User: What chemical problem does this site on Streptomyces excisionase pose for a nanobody?

The target is: MPSPLLTDIYAAALSVKQRPATVRKWVNRGELTHHGYDHRRRVVVDLEELQALVIAKQTPQDVNAA

The starting nanobody is: QLQLVESGGGLVQAGGSMRLSCAASGTSRIYAMGWHRQAPGKQRELVAKILGQGPEYDDSVKGRFTISRDNTKNTVYLQMNSLKVEDTAVYYCAAVPVSYNARLYWGQGTQVTVSS

The two are predicted to dock like this:
């Protein structure tokens, strides 16, 4: 079906207004899938999965408007 | 895009048990599923959810409720044991798909009424 939107951890963190260390922590905990490394040895993640993770971590009050 | 259908609610006496089910339909991979509830005059609150590291529970239901998920059926369950009158609420299924416009989707809700 849809292809994953793969990018390095730094670009991914910027897109969701998070620190790269936070996104790396999510990968290390298994909450975000590790998609390997790019040629500069940066962790690669799926932006669509990351957006879903961010939504899923919000409290009900924080997401009721969405 | 994503439709959630709850079932299993109803009337039960305090101390009893009830199992809720929620089936998701659609083509998206679902990142997370969970249950929220809303009692009269209160705001909707999280009860339990399943994502990456497994289940997470509100403190008020830990040890009494168990969330589980069957990914082959895109279905989430909530087993509720040792029910209390304060568990009375409309229970809503929630899910977050993996997609380019990910958002939280809600079911229509199912009433759970616990009588003393």
């Amino acid at each position: 079906m849809p292809s994953p939107l793969l990018t390095d951890i730094y670009a991914a963190a910027l897109s969701v207004k998070q620190r790269p260390a936070t996104v790396r922590k999510w990968v290390n905990r298994g909450e975000l899938t590790h998609h390997g490394y790019d040629h500069r040895r940066r962790v690669v993640v799926d932006l669509e999965e990351l957006q879903a993770l961010v939504i899923a971590k919000q409290t009900p009050q924080d997401v009721n408007a969405a | 895009q994503l439709q959630l259908v709850e079932s299993g609610g109803g009337l039960v006496q305090a101390g009893g048990s009830m199992r809720l089910s929620c089936a998701a339909s659609g083509t998206s991979r679902i990142y997370a599923m969970g249950w929220h509830r809303q009692a009269p005059g209160k705001q909707r609150e999280l009860v339990a959810k399943i994502l990456g590291q497994g289940p997470e529970y509100d403190d008020s239901v830990k040890g009494r409720f168990t969330i589980s998920r069957d990914n082959t059926k895109n279905t989430v369950y909530l087993q509720m044991n040792s029910l209390k009158v304060e568990d009375t609420a409309v229970y809503y299924c929630a899910a977050v798909p993996v997609s380019y416009n990910a958002r939280l989707y809600w079911g229509q809700g199912t009433q759970v009424t616990v009588s003393s």

Reply: The site is largely helical and mixes nonpolar side chains with charged and polar ones. A binder has to cover the nonpolar surface without stripping water from polar groups and leaving them unpaired. All structures and binding changes here are computed predictions, not measurements. Numbering is sequential along each chain, with no antibody scheme, and each variant is compared with the reference, the best design so far.

User: What happens to binding with p.Ala102Pro + p.Leu104Tyr?

Reply: It is predicted to improve greatly, and this becomes the reference. In the binder's CDR3, Ala102 touches target Ala52, while proline also reaches Gln51 and Ile55. Tyr104 trades leucine's contact with target Val63 for Ile55 and Pro60, and hydrogen bonds to the backbone of Ala56 and Gln58. Binder Trp106 also meets target Pro60. Both mutations plausibly help, but this variant cannot separate them.

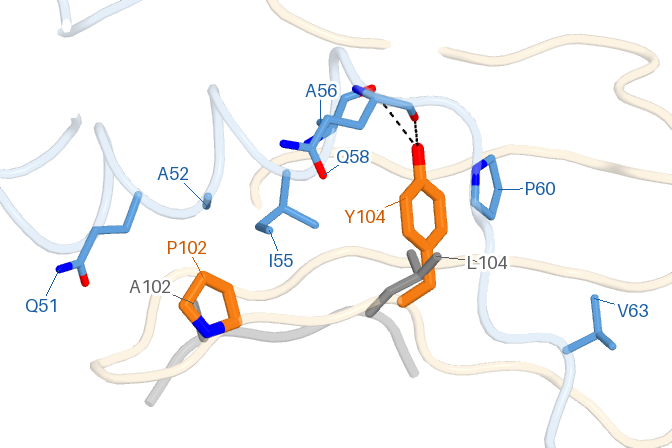
The p.Ala102Pro + p.Leu104Tyr sites, with old side chains gray, new ones orange, and target residues including Ile55, Ala56 and Pro60 blue. Dashes in these pictures mark polar contacts in a single prediction; some don't hold up in repeat predictions, and the text doesn't count them.

User: Would p.Tyr31Arg make the binder better?

Reply: Probably not; predicted binding is far worse. Binder Tyr31, in CDR1, lies against target Glu49, Ala52, Leu53 and Ala56 and hydrogen bonds to the backbone of Glu31. The arginine variant cannot be placed reliably, so its contacts are unknown. A flexible, charged chain may replace that ring poorly, despite the nearby glutamates.

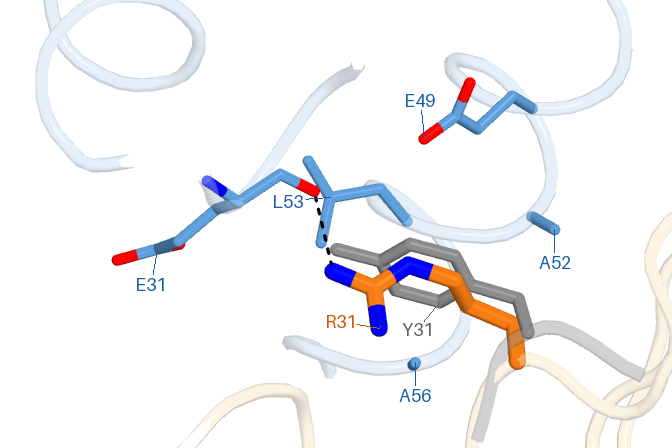
The p.Tyr31Arg site with target Glu31, Glu49, Ala52, Leu53 and Ala56.

User: Is the p.Tyr31Ser variant a poorer binder than the reference?

Reply: Yes, it is predicted to be poorer. Of tyrosine's target partners, serine keeps only Ala52. Binder Leu51 gains a contact with target Glu31, apparently too little to replace the ring's coverage and the hydrogen bond.

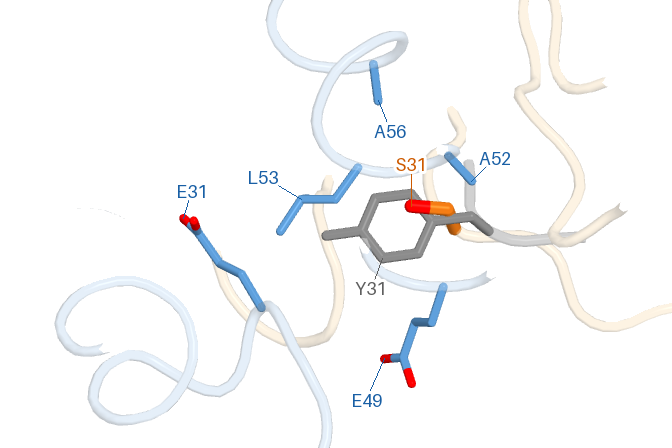
The p.Tyr31Ser site with target Glu31, Ala52 and Leu53.

User: Does p.Pro97Met + p.Tyr104Phe enhance binding?

Reply: No, it sharply reduces predicted binding. At CDR3 position 97, either residue only grazes target Ala52. Binder Phe104 keeps target Ile55 and Pro60 and adds Val63, but it lacks a hydroxyl and both backbone hydrogen bonds disappear. That loss may matter, as may removing proline's restraint on the loop.

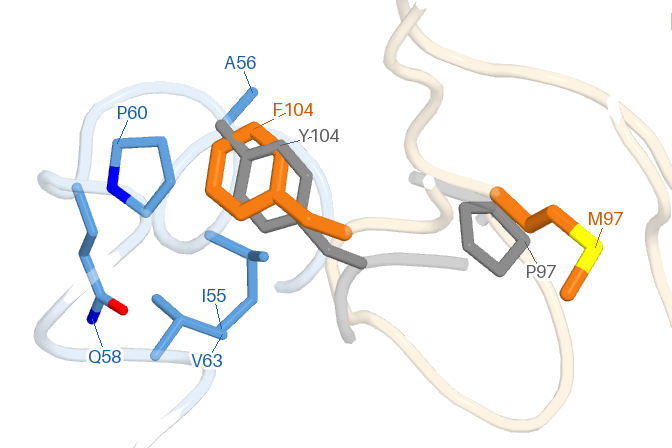
The p.Pro97Met + p.Tyr104Phe sites with target Ile55, Ala56, Gln58 and Pro60.

User: Is binding enhanced by p.Gln53Gly?

Reply: Yes, predicted binding is enhanced, and the mutation joins the reference. In CDR2, Gln53 rests against target Glu31, which glycine hardly touches. The contacts do not explain the gain; glycine may let the loop adopt a more comfortable shape.

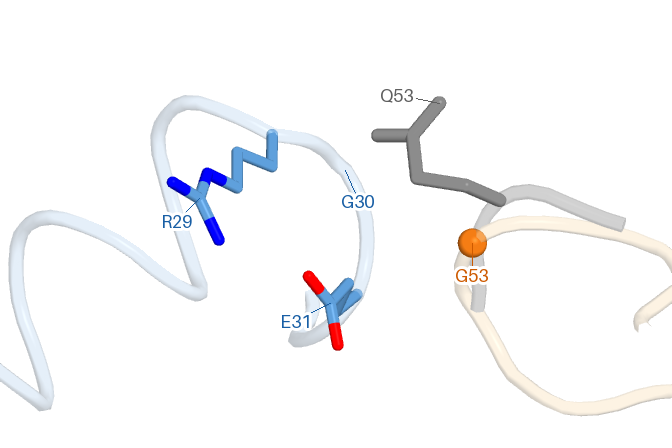
The p.Gln53Gly site with target Arg29, Gly30 and Glu31.

User: What happens if we go with p.Val96Thr + p.Arg103Lys?

Reply: Modelled binding gets weaker. Binder Val96, in CDR3, sits against target Ala52, Ile55 and Ala56. Threonine loses Ala52, and binder Pro102 loses target Ala52 and Ile55. Either residue at binder position 103 only brushes Ile55. A hydroxyl may suit this nonpolar patch badly, though neither mutation is isolated.

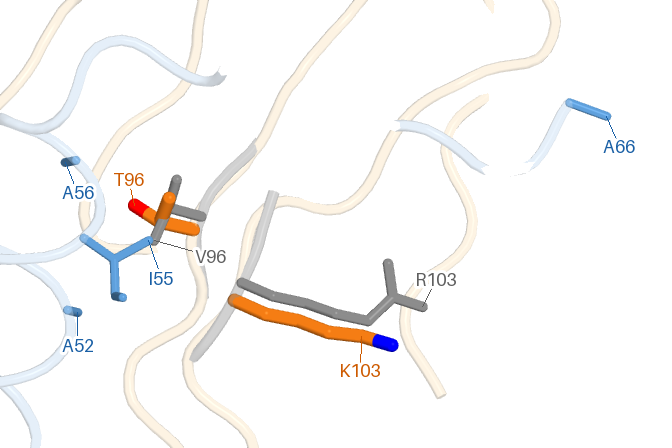
The p.Val96Thr + p.Arg103Lys sites with target Ala52, Ile55 and Ala56.

User: Would p.Val96Pro + p.Ser99Arg improve the binder?

Reply: Probably not; it looks far worse in the prediction. In the reference, Val96 covers the nonpolar patch, while Ser99, also in CDR3, skims target Glu48 and Gln51. No dependable arrangement emerges for the variant. Proline could distort the backbone, or arginine's bulk could interfere.

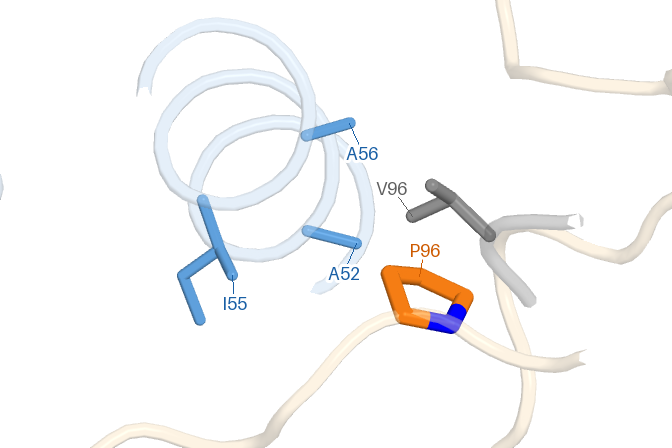
The p.Val96Pro site with target Ala52, Ile55 and Ala56.

User: Is the p.Arg29His variant a poorer binder than the reference?

Reply: No, it is predicted to be about equivalent, and the reference stays. Binder Arg29, in CDR1, only grazes target Asp46 and Glu49, and histidine makes no lasting contact. There seems to be little to lose here.

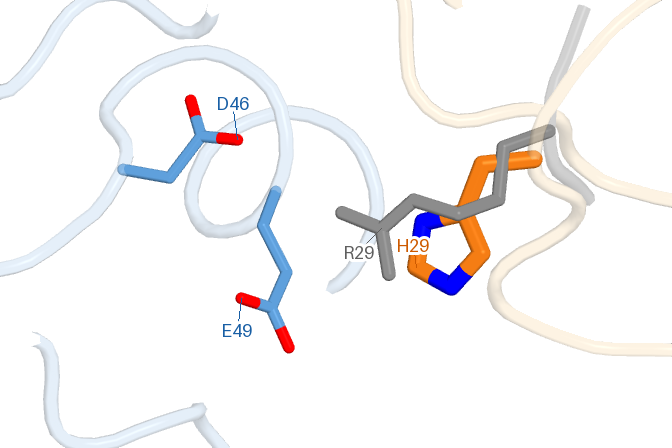
The p.Arg29His site with target Asp46 and Glu49.

User: Does p.Arg29Asn + p.Pro102Phe enhance binding?

Reply: No, it greatly reduces computed binding. The variant's position on the target is uncertain. In the reference, Pro102 fits against target Gln51, Ala52 and Ile55, where phenylalanine may be too large. The tolerance for histidine at binder position 29 points toward Phe102 as the cause, without proving it.

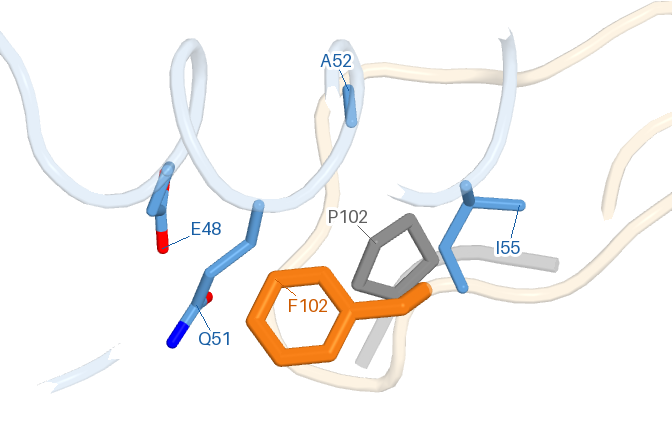
The p.Pro102Phe site, with the variant laid onto the earlier design's pose, beside target Glu48, Gln51, Ala52 and Ile55.

User: Is binding enhanced by p.Lys49Asp?

Reply: No, it is predicted to diminish. Binder Lys49, in CDR2, hydrogen bonds to the backbone of target Ala56, whereas aspartate finds no stable partner. It is shorter and cannot donate a hydrogen bond to a carbonyl, which probably explains the loss.

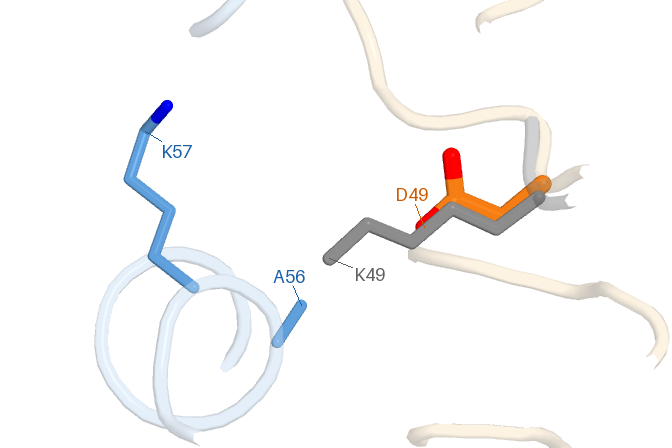
The p.Lys49Asp site with target Ala56 and Lys57.

User: What happens to binding with p.Pro97Gly?

Reply: It is expected to weaken. Both residues scarcely reach target Ala52, so the contacts offer no explanation. Proline may hold CDR3 in a shape that presents its neighbours to the target.

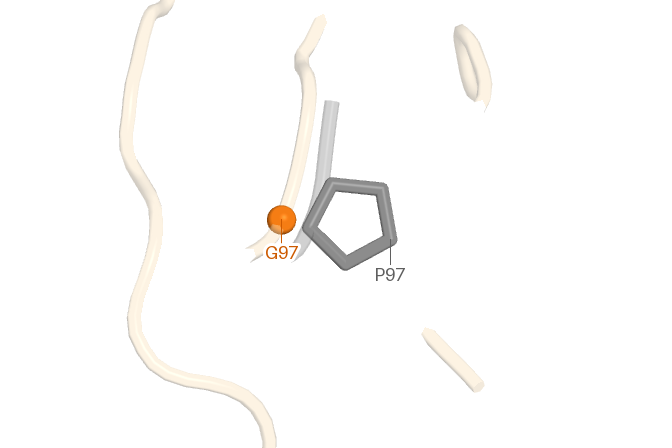
A close-up of p.Pro97Gly, with no target residue near enough to draw.

User: Would p.Ser99Val make the binder better?

Reply: Probably, yes; predicted binding improves, and this becomes the reference. Valine, like serine, only skims target Glu48 and Gln51, and binder Pro102 even loses its contact with target Ile55. The contacts leave the gain unexplained, though a branched side chain might steady the loop.

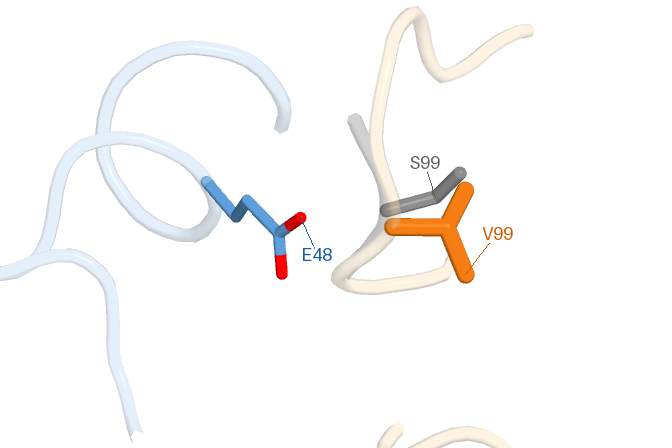
The p.Ser99Val site with target Glu48.

User: Is p.Leu51Tyr + p.Tyr104Trp a poorer binder than the reference?

Reply: Yes, poorer by prediction. In CDR2, Tyr51 leans on target Lys57, which leucine hardly reaches. Binder Trp104 still covers target Ile55, Ala56 and Pro60, but exchanges the backbone hydrogen bonds to Ala56 and Gln58 for one to Ile55. That trade may be unfavorable, although Tyr51 could also be responsible.

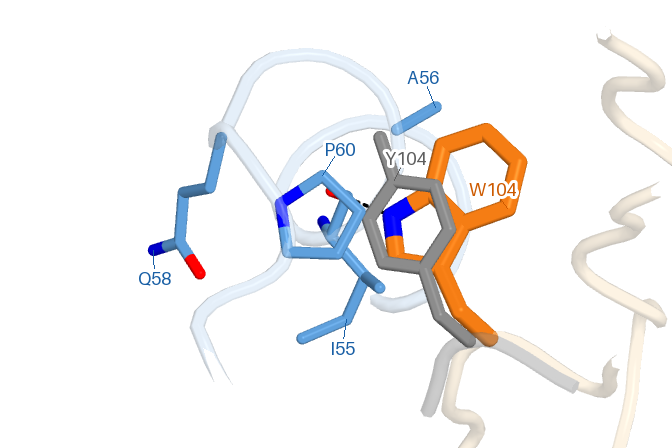
The p.Tyr104Trp site with target Ile55, Ala56, Gln58 and Pro60.

User: Does p.Val96Ile enhance binding?

Reply: No, it reduces modelled binding. Isoleucine keeps valine's contacts with target Ala52, Ile55 and Ala56, but binder Tyr104 loses its hydrogen bond to Ala56. The extra carbon may crowd a snug fit and shift the tyrosine.

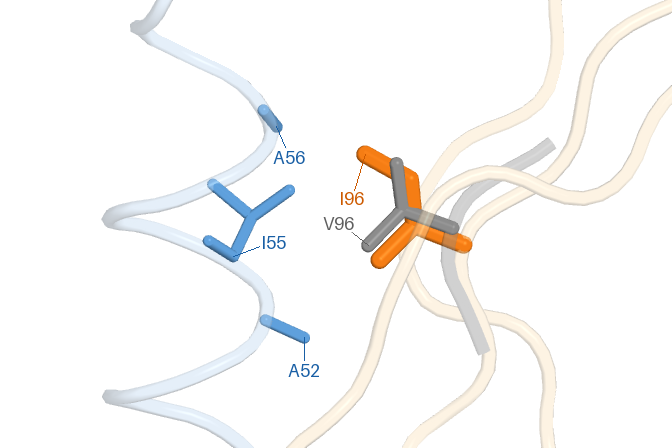
The p.Val96Ile site with target Ala52, Ile55 and Ala56.

User: Is binding enhanced by p.Pro97Ile?

Reply: No, predicted binding is diminished. The marginal contact with target Ala52 is unchanged. Since tiny glycine and bulky isoleucine both fall short, proline's backbone constraint seems more relevant than its size.

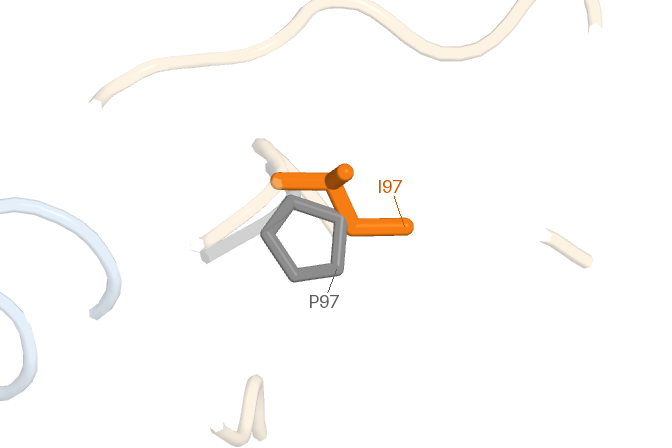
A close-up of p.Pro97Ile, with no target residue near enough to draw.

User: What happens if we go with p.Tyr31Phe + p.Tyr104Lys?

Reply: Predicted binding gets much weaker. Binder Phe31 keeps the ring's packing but loses the hydrogen bond to target Glu31. Lys104 gives up tyrosine's packing and hydrogen bonds, merely brushing target Ile55, and binder Trp106 leaves target Pro60. Binder Glu56 also nears the like-charged target Glu31. Binder Tyr100 gains contacts with target Leu5 and Gln51, evidently too little to compensate. Each mutation's share of the cost is unknown.

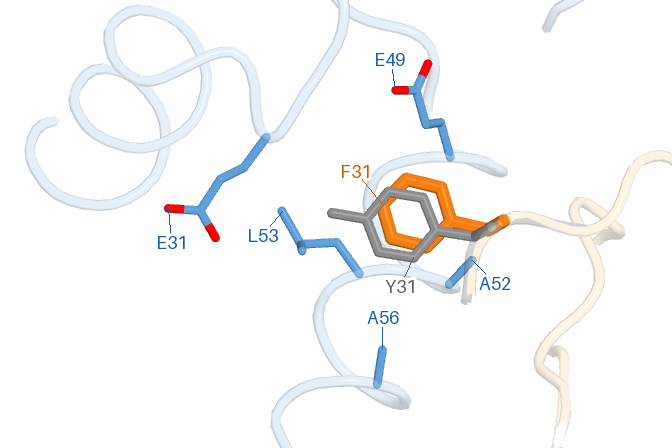
The p.Tyr31Phe site with target Glu31, Glu49, Ala52, Leu53 and Ala56.

User: Would p.Tyr104Leu make the binder better?

Reply: Probably not; it is predicted to be worse. Leucine only grazes target Ile55, losing tyrosine's packing and backbone hydrogen bonds. Binder Trp106 again loses target Pro60, while binder Tyr100 gains packing against target Leu5 and Glu48. This lone reversal supports a contribution from Tyr104 itself, probably through both ring and hydroxyl.

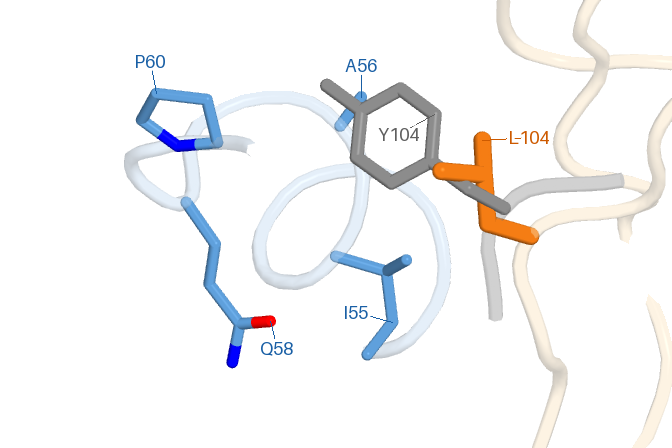
The p.Tyr104Leu site with target Ile55, Ala56, Gln58 and Pro60.

User: Is the p.Tyr31Ala variant a poorer binder than the reference?

Reply: Yes, it is predicted to be far poorer. Alanine retains only target Ala52, giving up the other packing and the hydrogen bond. A new salt bridge between binder Arg29 and target Asp46 apparently cannot make up for them.

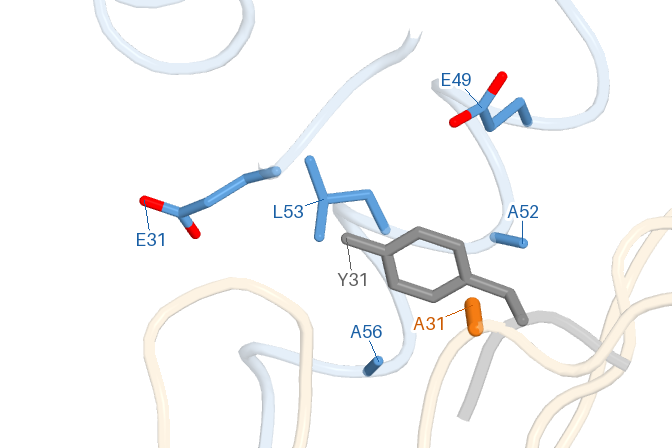
The p.Tyr31Ala site with target Glu31, Ala52 and Leu53.

User: Does p.Tyr31Asn enhance binding?

Reply: No, it greatly reduces predicted binding. Asparagine also touches only target Ala52. Although it can form hydrogen bonds, it seems too short to reach the backbone of target Glu31 and too polar to replace the ring.

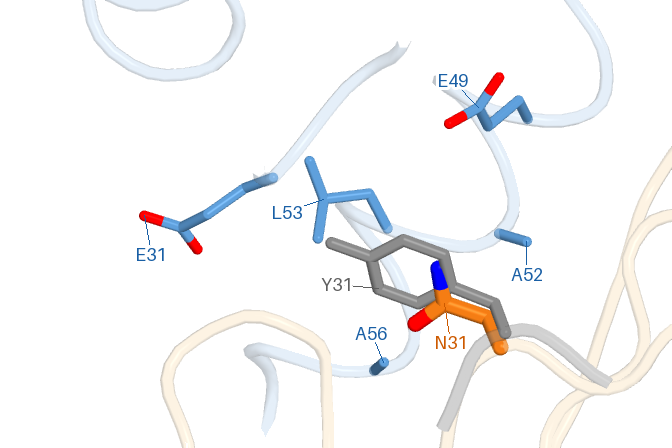
The p.Tyr31Asn site with target Glu31, Ala52 and Leu53.

User: Which design ranks best overall?

Reply: The one carrying p.Gln53Gly + p.Ser99Val + p.Ala102Pro + p.Leu104Tyr. It is predicted to bind far better than the start, with a confidently modelled interface.

Its sequence is: QLQLVESGGGLVQAGGSMRLSCAASGTSRIYAMGWHRQAPGKQRELVAKILGGGPEYDDSVKGRFTISRDNTKNTVYLQMNSLKVEDTAVYYCAAVPVVYNPRYYWGQGTQVTVSS

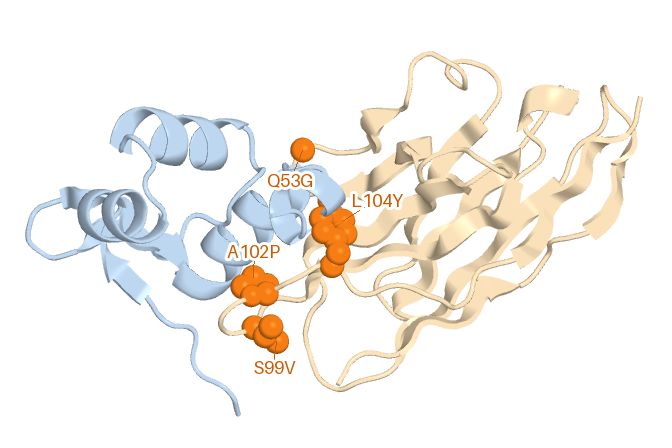
The whole final complex, with the target pale blue, the binder pale orange, and side chains that differ from the start as orange spheres.

User: What does this target want from a binder?

Reply: The predictions favor close nonpolar packing over target Ala52, Leu53, Ile55 and Ala56, together with hydrogen bonds to the target's backbone. Tyrosines at binder positions 31 and 104 supply both, and Lys49 adds a long hydrogen bond donor. Compact nonpolar residues appear to suit binder positions 96 and 102, though Pro102 is never assessed alone. Around them, binder Val98 and the backbone of Tyr100 meet target Glu48, while framework His36 and Trp106 cover target Pro60. The predictions also favor binder Gly53, Pro97 and Val99, which hardly touch the target and may act through loop shape.

They argue against small or charged replacements for binder Tyr31, leucine at 104, aspartate at 49, extra bulk at 96 and replacing Pro97. The favored side chains fit the helix closely while leaving its backbone hydrogen bonds to the binder intact.